Antibody variants against an archaeal PRC-barrel protein

A tyrosine on a helix is the lone aromatic residue of this site on the PRC-barrel domain-containing protein from Candidatus Woesearchaeota. The site also takes in aliphatic side chains, strands and polar loops. All structures and binding effects described here come from computation, and none has been measured.

Target sequence: MKNISETYDMKVFTDQGAYFGDVNEAMVTATKVTGWRIKATRGSYLTRVIQNAKGVIVPHQLVQSIGDIMIINKAAVPSTREDDGQEQVDMTEHPSED

Starting antibody Fv: VH: QVQLVQSGAEVKKPGSSVKVSCKASGYTFTSYYMNWVRQAPGQGLEWIGQINPYNGKTNYNAKFQGRVTITVDKSTTTAYMELSSLRSEDTAVYFCAGRAKYIDGEKPEYWGQGTTVTVSS VL: DIQMTQSPSSLSASVGDRVTITCKASQDILPFLAWYQQKPGKAPKFLIYYALMRAWGVPDRFSGSGSGTDFTLTISSLQPEDFATYFCQQLRYSPHTFGQGTKLEIK

Folding the sequences together gives this model.
């Protein structure tokens, strides 16, 4: 079990081991955590693909584990959800130029 | 202020084509997918397709494949949807909608006001 | 294509009532579901994303739940402005299909 304060700046990886970004904040209702805003950080996937410094929201249902790092289901990466298309960002290389 | 402003109503004959425009302003055009959705009178919403304005890649609902073309002009931040071989059942309000590629919790989606297309003999 | 089936197709309710609308996907869409409100002659209004998260400015009485194939929109205490048609949309796979809609009418 983690306190929410222990999650700030926690590194986030996909379940395939790719570095996604760092936890910026937890999003809550009166009864539960619903999601996590993940900020773009140096060397992370999000730095390569988003123009917005605020980050992206990962729904809590796609968080697999929270320990020293957070592991998220690769489906939380939007390009993998649309995986019938040609727009796939390689998480081990720089983003496509076009 | 984010706006999606669509072109005006169209009356068309069966067999012709229509091209609806959607001018976007107030947000980074290439950071949002542009979707087209239609609604026939008294009916539900039907997804037509989308375009990634960054690279021009499109995905169409198979129902419209071969009749629909979605394009963008990045220099005017305008999207277009052209539907050919019109039939009476294509009579509908056509909406454009921008959806953020990466949701950040604020304004993930914006809608145009709709364009009425009427197909009648 | 993923079929999205809403229930009920319509319902009547009074101001102050608690209302539940369901949406069922023909296959697993994880939490990639949105809810919309639409009033006659207007564009749909975005309410809920990721099945359960309220869009900015949406009143607290609206809540979403579910994951996988079964999803619910709940309005905890109806207000006069809530009488409208509600749609779900799946966003996991193209085509991004909508449910057929649920018309919520004043009793």
């Amino acid at each position: 079990m983690k306190n929410i304060s222990e999650t700030y700046d926690m590194k986030v990886f996909t379940d395939q081991g790719a570095y996604f970004g760092d936890v910026n904040e937890a999003m809550v209702t009166a009864t539960k955590v619903t999601g996590w805003r993940i900020k773009a950080t140096r060397g992370s996937y999000l730095t390569r693909v988003i123009q917005n410094a605020k980050g992206v929201i990962v729904p809590h249902q796609l968080v697999q584990s929270i320990g020293d790092i957070m592991i998220i289901n690769k489906a939380a990466v939007p390009s993998t959800r649309e995986d019938d298309g040609q727009e796939q960002v390689d998480m081990t290389e720089h983003p496509s130029e076009d | 202020q984010v706006q999606l402003v669509q072109s005006g109503a169209e009356v068309k004959k069966p067999g012709s084509s229509v091209k609806v425009s959607c001018k976007a302003s107030g947000y980074t055009f290439t950071s949002y997918y542009m979707n087209w959705v239609r609604q026939a009178p008294g009916q539900g919403l039907e997804w037509i397709g989308q375009i990634n304005p960054y690279n021009g890649k499109t995905n169409y609902n198979a129902k419209f494949q071969g009749r629909v073309t979605i394009t963008v002009d990045k220099s005017t931040t305008t999207a277009y949807m052209e539907l050919s071989s019109l039939r009476s059942e294509d009579t509908a309000v056509y909406f454009c909608a921008g959806r953020a590629k990466y949701i950040d919790g604020e304004k993930p989606e914006y809608w145009g006001q709709g364009t009425t297309v009427t197909v009648s003999s | 294509d993923i079929q999205m089936t809403q229930s009920p197709s319509s319902l009547s309710a009074s101001v102050g009532d608690r209302v539940t609308i369901t949406c069922k996907a023909s296959q697993d869409i994880l939490p990639f579901l949105a809810w919309y409100q639409q009033k006659p002659g207007k564009a749909p209004k975005f309410l809920i994303y990721y099945a359960l998260m309220r869009a900015w400015g949406v009143p607290d009485r609206f809540s979403g739940s579910g994951s996988g194939t079964d999803f619910t929109l709940t309005i905890s205490s109806l207000q006069p402005e809530d009488f409208a048609t509600y749609f779900c949309q799946q966003l996991r796979y193209s085509p991004h299909t909508f449910g057929q809609g649920t018309k919520l009418e004043i009793k």

Binder residues carry H: for the heavy chain or L: for the light chain, and target residues have no prefix. Numbering is sequential along each chain.

At the start, CDR-H3 places H:Tyr102 against Val49, Ile50, Val56 and Pro78, with a hydrogen bond to Tyr45. H:Ile103 pairs backbone to backbone with Ile57, and H:Asp104 hydrogen-bonds to Asn52 and, through backbone, to Arg37. The light chain covers a largely nonpolar surface that includes Met27, Thr34, Ile57, Pro59 and Leu62. This design is the first lead, and each mutant is made from the lead of the moment.

Mutating H:Lys57 to Leu, H:Tyr102 to Ile, H:Asp104 to Glu and L:Phe32 to Gln is predicted to reduce affinity sharply relative to the current lead. No reliable pose emerges, so only the old contacts offer clues. The mutant gives up the ring beside Val49 and Ile50 and the ring against Leu62, Ala75 and Arg81, which plausibly costs packing on both chains.

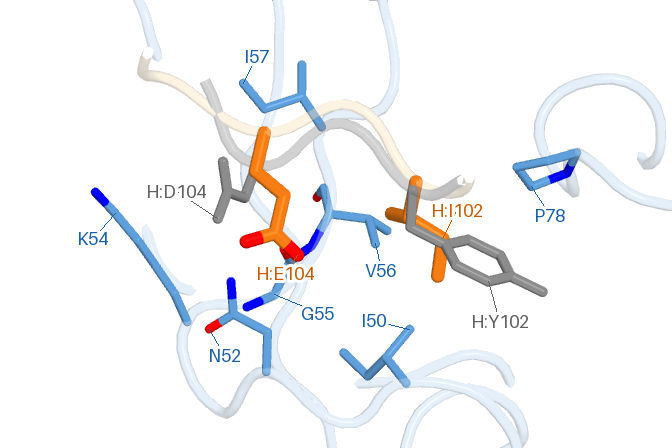
H:Tyr102 to Ile and H:Asp104 to Glu, laid onto the earlier pose near Ile50, Asn52 and Val56, with old side chains gray, new ones orange and target residues blue. Throughout, dashed lines are the polar contacts of just the one model drawn; the description keeps to bonds found in a majority of the models.

If the binder is changed by H:Asp104 to Phe, L:Leu52 to Ala and L:Met53 to Tyr, it is expected to bind far less strongly. The model cannot place it with confidence. Phenylalanine has no polar group for Asn52, alanine offers Thr34 less surface, and tyrosine brings a hydroxyl toward Met27 and Ile57. Any of these could contribute.

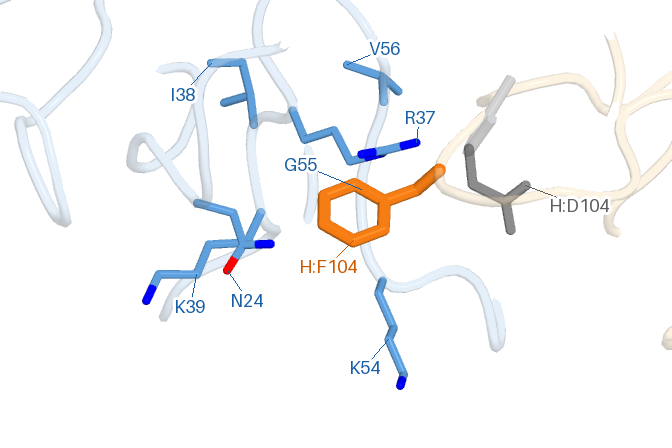
H:Asp104 to Phe, with Arg37, Lys39, Lys54 and Val56.

For binding, the combination of H:Tyr54 to Arg, H:Lys101 to Tyr, H:Asp104 to Trp and L:Tyr93 to Phe is predicted to be roughly neutral. In a shifted pose, the tryptophan keeps the backbone bond to Arg37 and trades the Asn52 bond for packing on Asn24, Arg37, Lys39 and Lys54 through Val56. The other new residues make no lasting contact. There is evidently room for bulk at H:104, but the lead is unchanged.

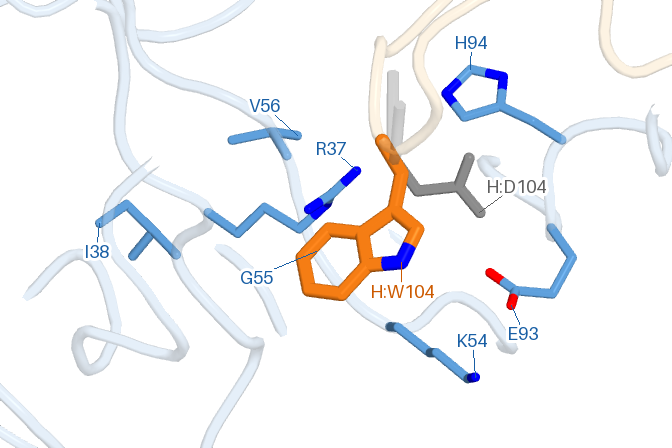
H:Asp104 to Trp, with Arg37, Lys54, Gly55 and Val56.

What H:Lys57 to Tyr, H:Asp104 to Thr and L:Pro31 to Leu do, in the model, is reduce binding greatly, leaving no dependable pose. The lysine lay against Gly85, the aspartate bonded to Asn52, and the proline rested on Pro59 and Leu62. Proline also restrains its loop, so its loss could disturb CDR-L1, though this mutant does not isolate it.

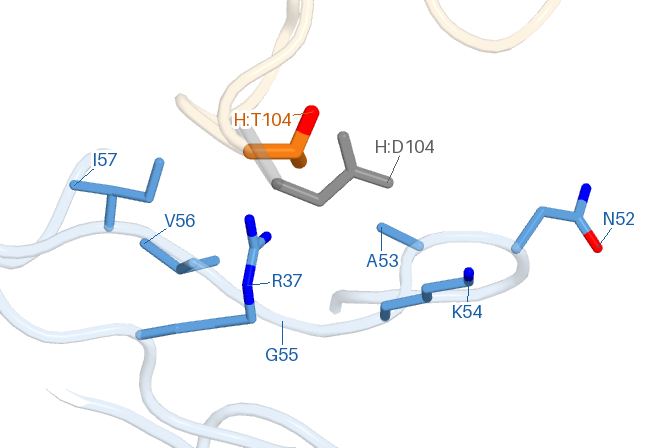
H:Asp104 to Thr, with Arg37, Asn52 and Val56.

Mutating H:Ser31 to Lys, H:Tyr54 to Phe, H:Ile103 to Leu and H:Asp104 to Pro is predicted to weaken affinity severely. No convincing complex forms. The first two positions had no stable contact, while the last two made backbone bonds to Ile57 and Arg37. Proline lacks an amide hydrogen and restricts the backbone, making it a reasonable suspect.

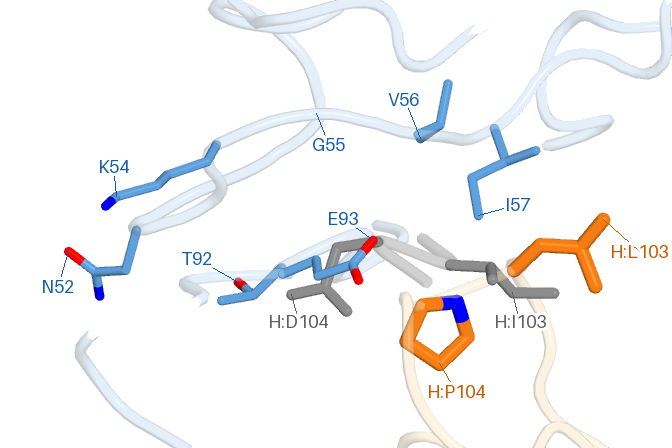
H:Asp104 to Pro and H:Ile103 to Leu, with Asn52, Val56 and Ile57.

With H:Ile103 to Val and H:Asp104 to Glu, the binder is expected to bind less strongly. The pose moves, yet the bonds to Ile57, Arg37 and Asn52 all survive, and the valine adds packing on Ile57. The contacts do not explain this loss.

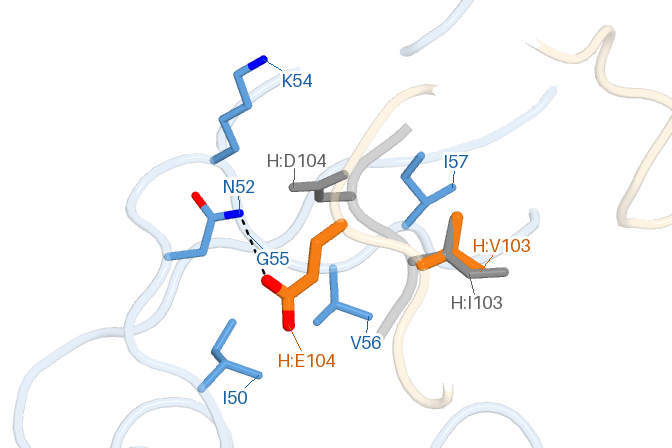
H:Asp104 to Glu and H:Ile103 to Val, with Asn52, Lys54 and Ile57.

For binding, H:Asp104 to Thr together with L:Met53 to Phe is predicted to be beneficial. Threonine drops the Asn52 bond but keeps the backbone bond to Arg37 and packs on Val56. Phenylalanine retains methionine's contacts with Met27, Thr34 and Ile57 and also reaches Pro59, so a rigid nonpolar ring seems to suit this patch. Both mutations enter the lead. The earlier loss with H:Thr104 therefore probably arose from the mutations accompanying it.

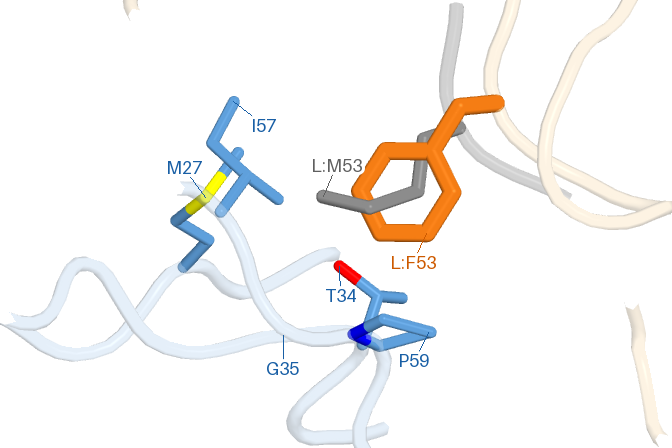
L:Met53 to Phe, with Met27, Thr34, Ile57 and Pro59.

What H:Tyr102 to Lys, H:Ile103 to Asn and L:Pro31 to Trp do, basically, is cut predicted binding drastically. The pose is too uncertain to read. A charge replaces the ring in the hydrophobic cluster around Val49 and Ile50, a polar side chain replaces the one packed on Ile57, and a bulky indole must fit where proline met Pro59, Gln61 and Leu62.

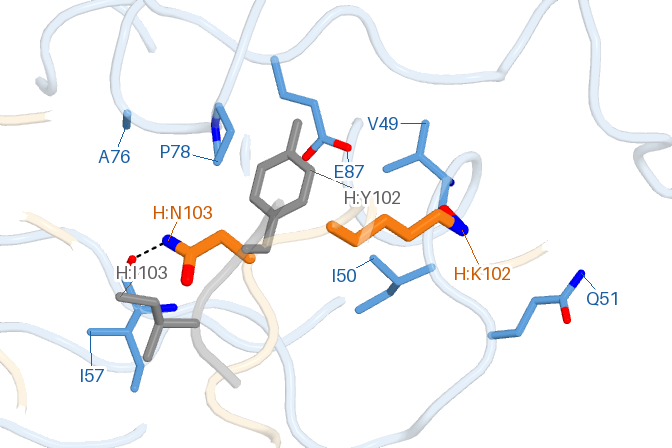
H:Tyr102 to Lys and H:Ile103 to Asn, with Val49, Ile50, Ile57 and Pro78.

Mutating H:Gln50 to Arg, H:Asn59 to Ala, H:Tyr102 to Pro and L:Tyr50 to Glu is predicted to lower affinity steeply, again without a trustworthy pose. The first two residues contributed little direct contact. Removing the tyrosines seems more serious, since proline cannot fill the same space beside Tyr45 and Val49, and glutamate is a poor match for Ile57 and Pro59.

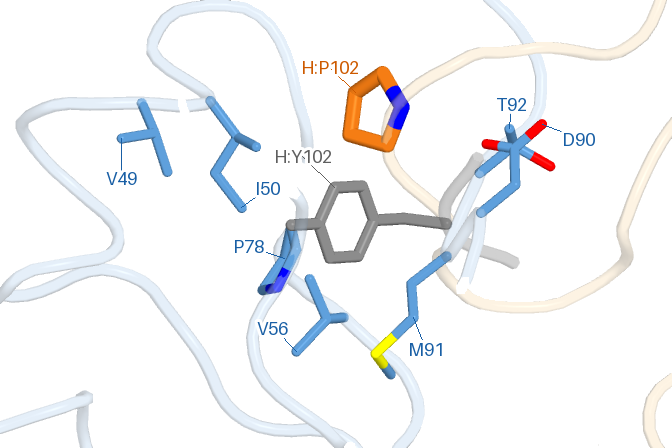
H:Tyr102 to Pro, with Val49, Ile50, Val56 and Pro78.

If the current lead takes H:Asn59 to Tyr, H:Ile103 to Phe and H:Thr104 to Asn, it is expected to bind more weakly. The new tyrosine only grazes Glu87. The backbone bonds persist, but H:103 stops packing on Ile57 and H:104 on Val56. As the pose shifts, H:Tyr102 loses its Tyr45 bond and Val49 contact, and L:Tyr50 leaves Ile57. A new salt bridge from H:Glu106 to Lys54 apparently does not compensate.

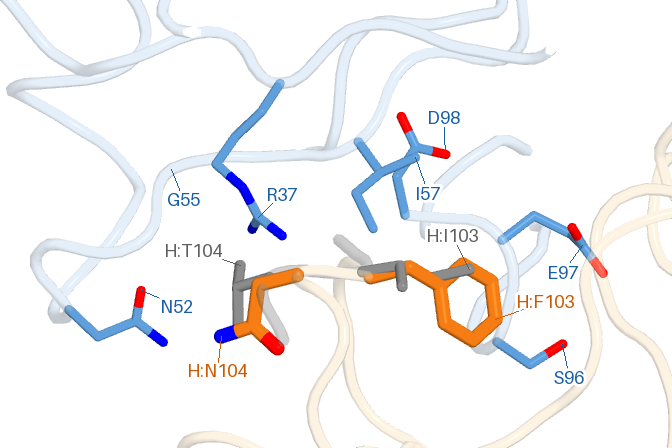
H:Thr104 to Asn and H:Ile103 to Phe, with Arg37, Asn52 and Ile57.

For binding, the set of H:Tyr54 to Gln, H:Gly105 to Trp, L:Tyr49 to Phe and L:Tyr50 to Leu is predicted to be detrimental. The tryptophan spreads over Asn24, Arg37 and Lys54 through Val56, L:Phe49 packs on Ile57, and hydrogen bonds appear to Asn52, Glu82 and Asp83. However, H:54 loses Gln88, L:50 loses Ile57 and L:Leu30 loses Leu62. Those losses, or the glycine's lost flexibility, may outweigh the gains.

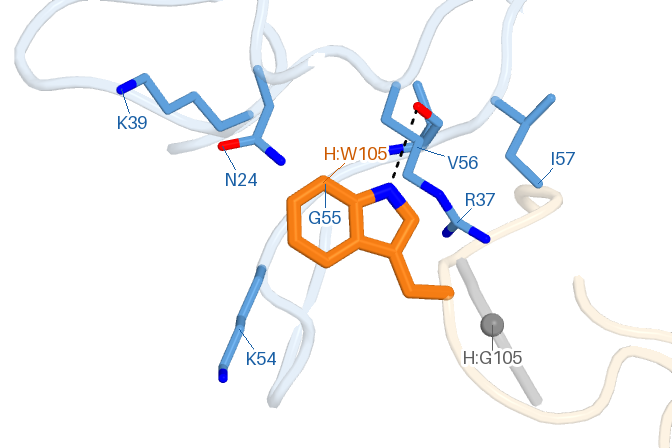
H:Gly105 to Trp, with Asn24, Arg37, Lys54 and Val56.

What H:Asn52 to Asp, H:Tyr102 to Phe and H:Ile103 to Tyr do, in the model, is boost binding, and all three join the lead. Phenylalanine keeps the tyrosine's packing without bonding to Tyr45, so the hydroxyl appears dispensable. H:Tyr103 holds the backbone pairing with Ile57 but not the packing, and H:Asp52 merely brushes His94. In the shifted pose, L:Ser94 bonds to Glu82 and H:Tyr54 meets Pro95, while H:Tyr33 leaves Asp84. These contacts do not single out a cause.

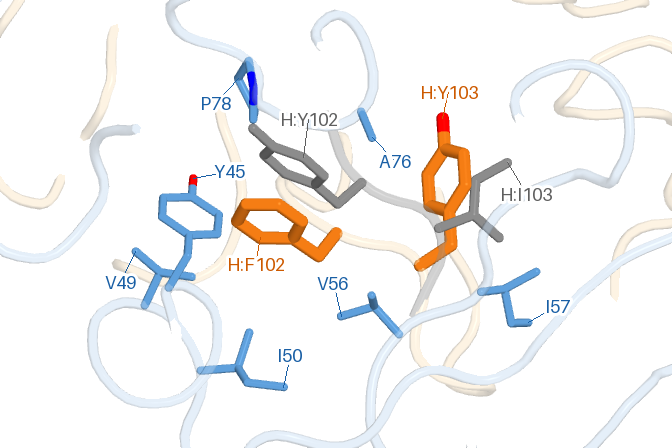
H:Tyr102 to Phe and H:Ile103 to Tyr, with Tyr45, Val49, Ile50 and Ile57.

Mutating L:Phe32 to Tyr, L:Tyr50 to Met, L:Leu52 to His and L:Phe53 to Val is predicted to reduce affinity greatly. Valine loses all the phenylalanine's contacts, and histidine leaves Thr34. L:Tyr32 exchanges its packing for a bond to the backbone of Ala75. Methionine still meets Pro59, but the pose moves, L:Pro31 slips off Leu62 and H:Tyr54 leaves Pro95. Stripping the light chain's nonpolar contacts is the likely cost.

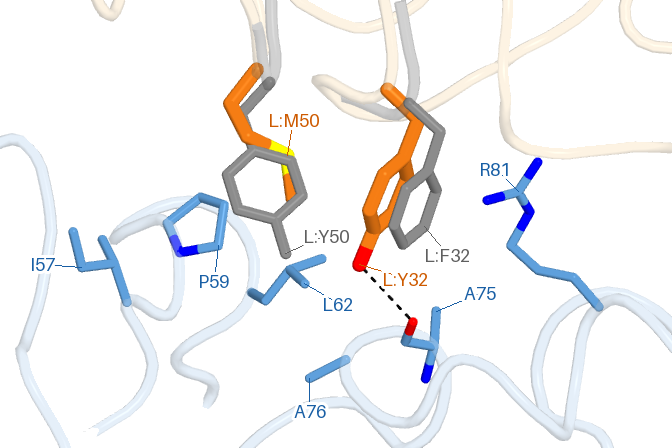
L:Phe32 to Tyr and L:Tyr50 to Met, with Pro59, Leu62, Ala75 and Arg81.

Given H:Lys101 to Leu, H:Thr104 to Gln, L:Phe32 to Leu and L:Tyr93 to Ser, the binder is expected to bind more strongly. Leucine at H:101 packs on Pro78 and Arg81, where lysine made only glancing contact with Pro78. Glutamine keeps the Arg37, Asn52 and Val56 contacts the threonine has in the current lead, and adds packing and backbone-mediated bonds at Lys54. The pose shifts, bringing H:Tyr33 onto Thr80 and the H:Thr30 backbone to Arg81. These gains seem to outweigh the lost L:32 packing and the lost Glu82 and Pro95 contacts. All four mutations are kept.

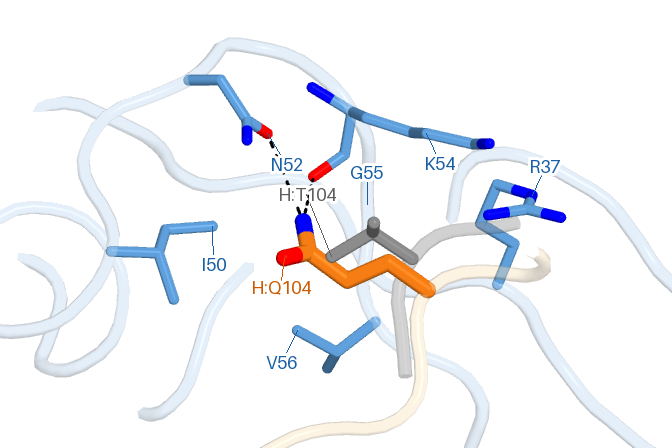
H:Thr104 to Gln, with Arg37, Asn52, Lys54 and Val56.

For binding, H:Tyr54 to Gln with H:Leu101 to Tyr and L:Leu52 to Asn is predicted to be strongly detrimental, and no credible pose remains. The old residues packed on Arg81, on Pro78 and Arg81, and on Thr34, respectively. Tyrosine at H:101 appeared in a neutral mutant earlier, so any penalty from it probably depends on its surroundings.

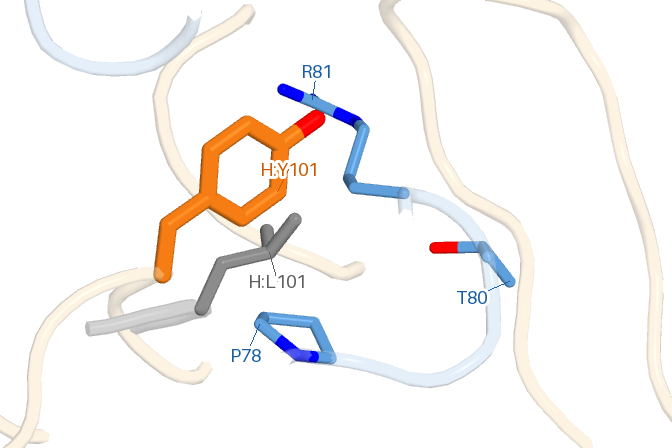
H:Leu101 to Tyr, laid onto the earlier pose beside Pro78, Thr80 and Arg81.

What H:Leu101 to Lys and H:Phe102 to Tyr do, basically, is reduce predicted binding. Both restore starting residues. Tyrosine regains its bond to Tyr45 but stops packing on Tyr45 and Leu46, while lysine hardly reaches Pro78 and loses Arg81. As the pose shifts, L:Leu32 picks up Arg81, but H:Thr30 and H:Tyr33 let go of Arg81 and Thr80. This supports the nonpolar pair without separating their contributions.

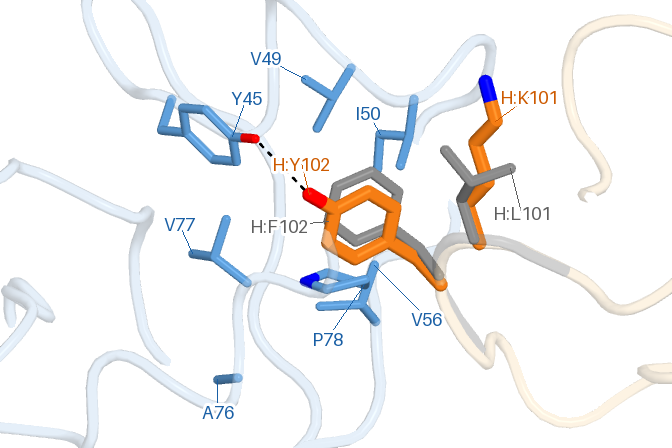
H:Phe102 to Tyr and H:Leu101 to Lys, with the old binder laid onto the new pose near Tyr45, Val49 and Pro78.

The best design overall is the current lead, which carries H:Asp52, H:Leu101, H:Phe102, H:Tyr103, H:Gln104, L:Leu32, L:Phe53 and L:Ser93. It is predicted to bind far better than the start, with a confidently modelled interface.

Final design: VH: QVQLVQSGAEVKKPGSSVKVSCKASGYTFTSYYMNWVRQAPGQGLEWIGQIDPYNGKTNYNAKFQGRVTITVDKSTTTAYMELSSLRSEDTAVYFCAGRALFYQGEKPEYWGQGTTVTVSS VL: DIQMTQSPSSLSASVGDRVTITCKASQDILPLLAWYQQKPGKAPKFLIYYALFRAWGVPDRFSGSGSGTDFTLTISSLQPEDFATYFCQQLRSSPHTFGQGTKLEIK

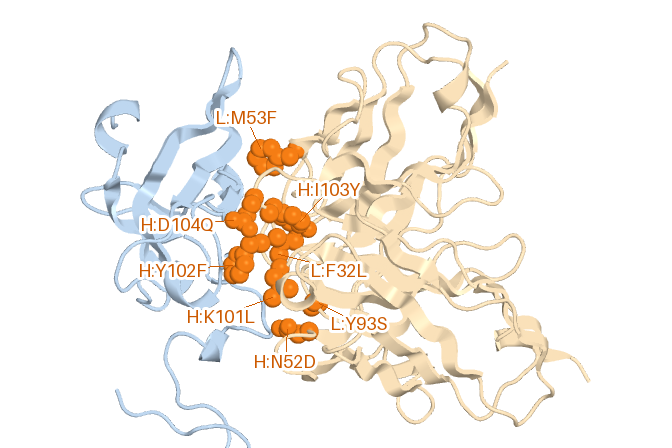
The whole final complex, with the target pale blue, the binder pale orange and side chains that differ from the start as orange spheres.

The predictions favor an aromatic ring at H:102, preferably Phe, against Tyr45, Leu46, Val49, Ile50, Val56 and Pro78, with nonpolar Leu at H:101 covering Pro78 and Arg81. H:103 and H:104 keep their backbone bonds to Ile57 and Arg37 across varied side chains. At H:104, a long neutral amide can also engage Asn52 and Lys54, while H:Glu106 supplies a countercharge to that lysine. Around Thr80 and Arg81, the favored pose uses H:Tyr33 and H:Tyr54 for packing and H:Asp52 for a hydrogen bond and salt bridge.

On the light chain, the predictions favor nonpolar coverage from Phe at L:53, Leu at L:30 and L:52, Pro at L:31 and Tyr at L:50. They argue against nonaromatic residues at H:102, proline at H:104, replacing L:Pro31, and small or polar residues at L:52 and L:53. Each of those warnings comes from mutants with several changes, so it is firmer for the combination than for any single mutation.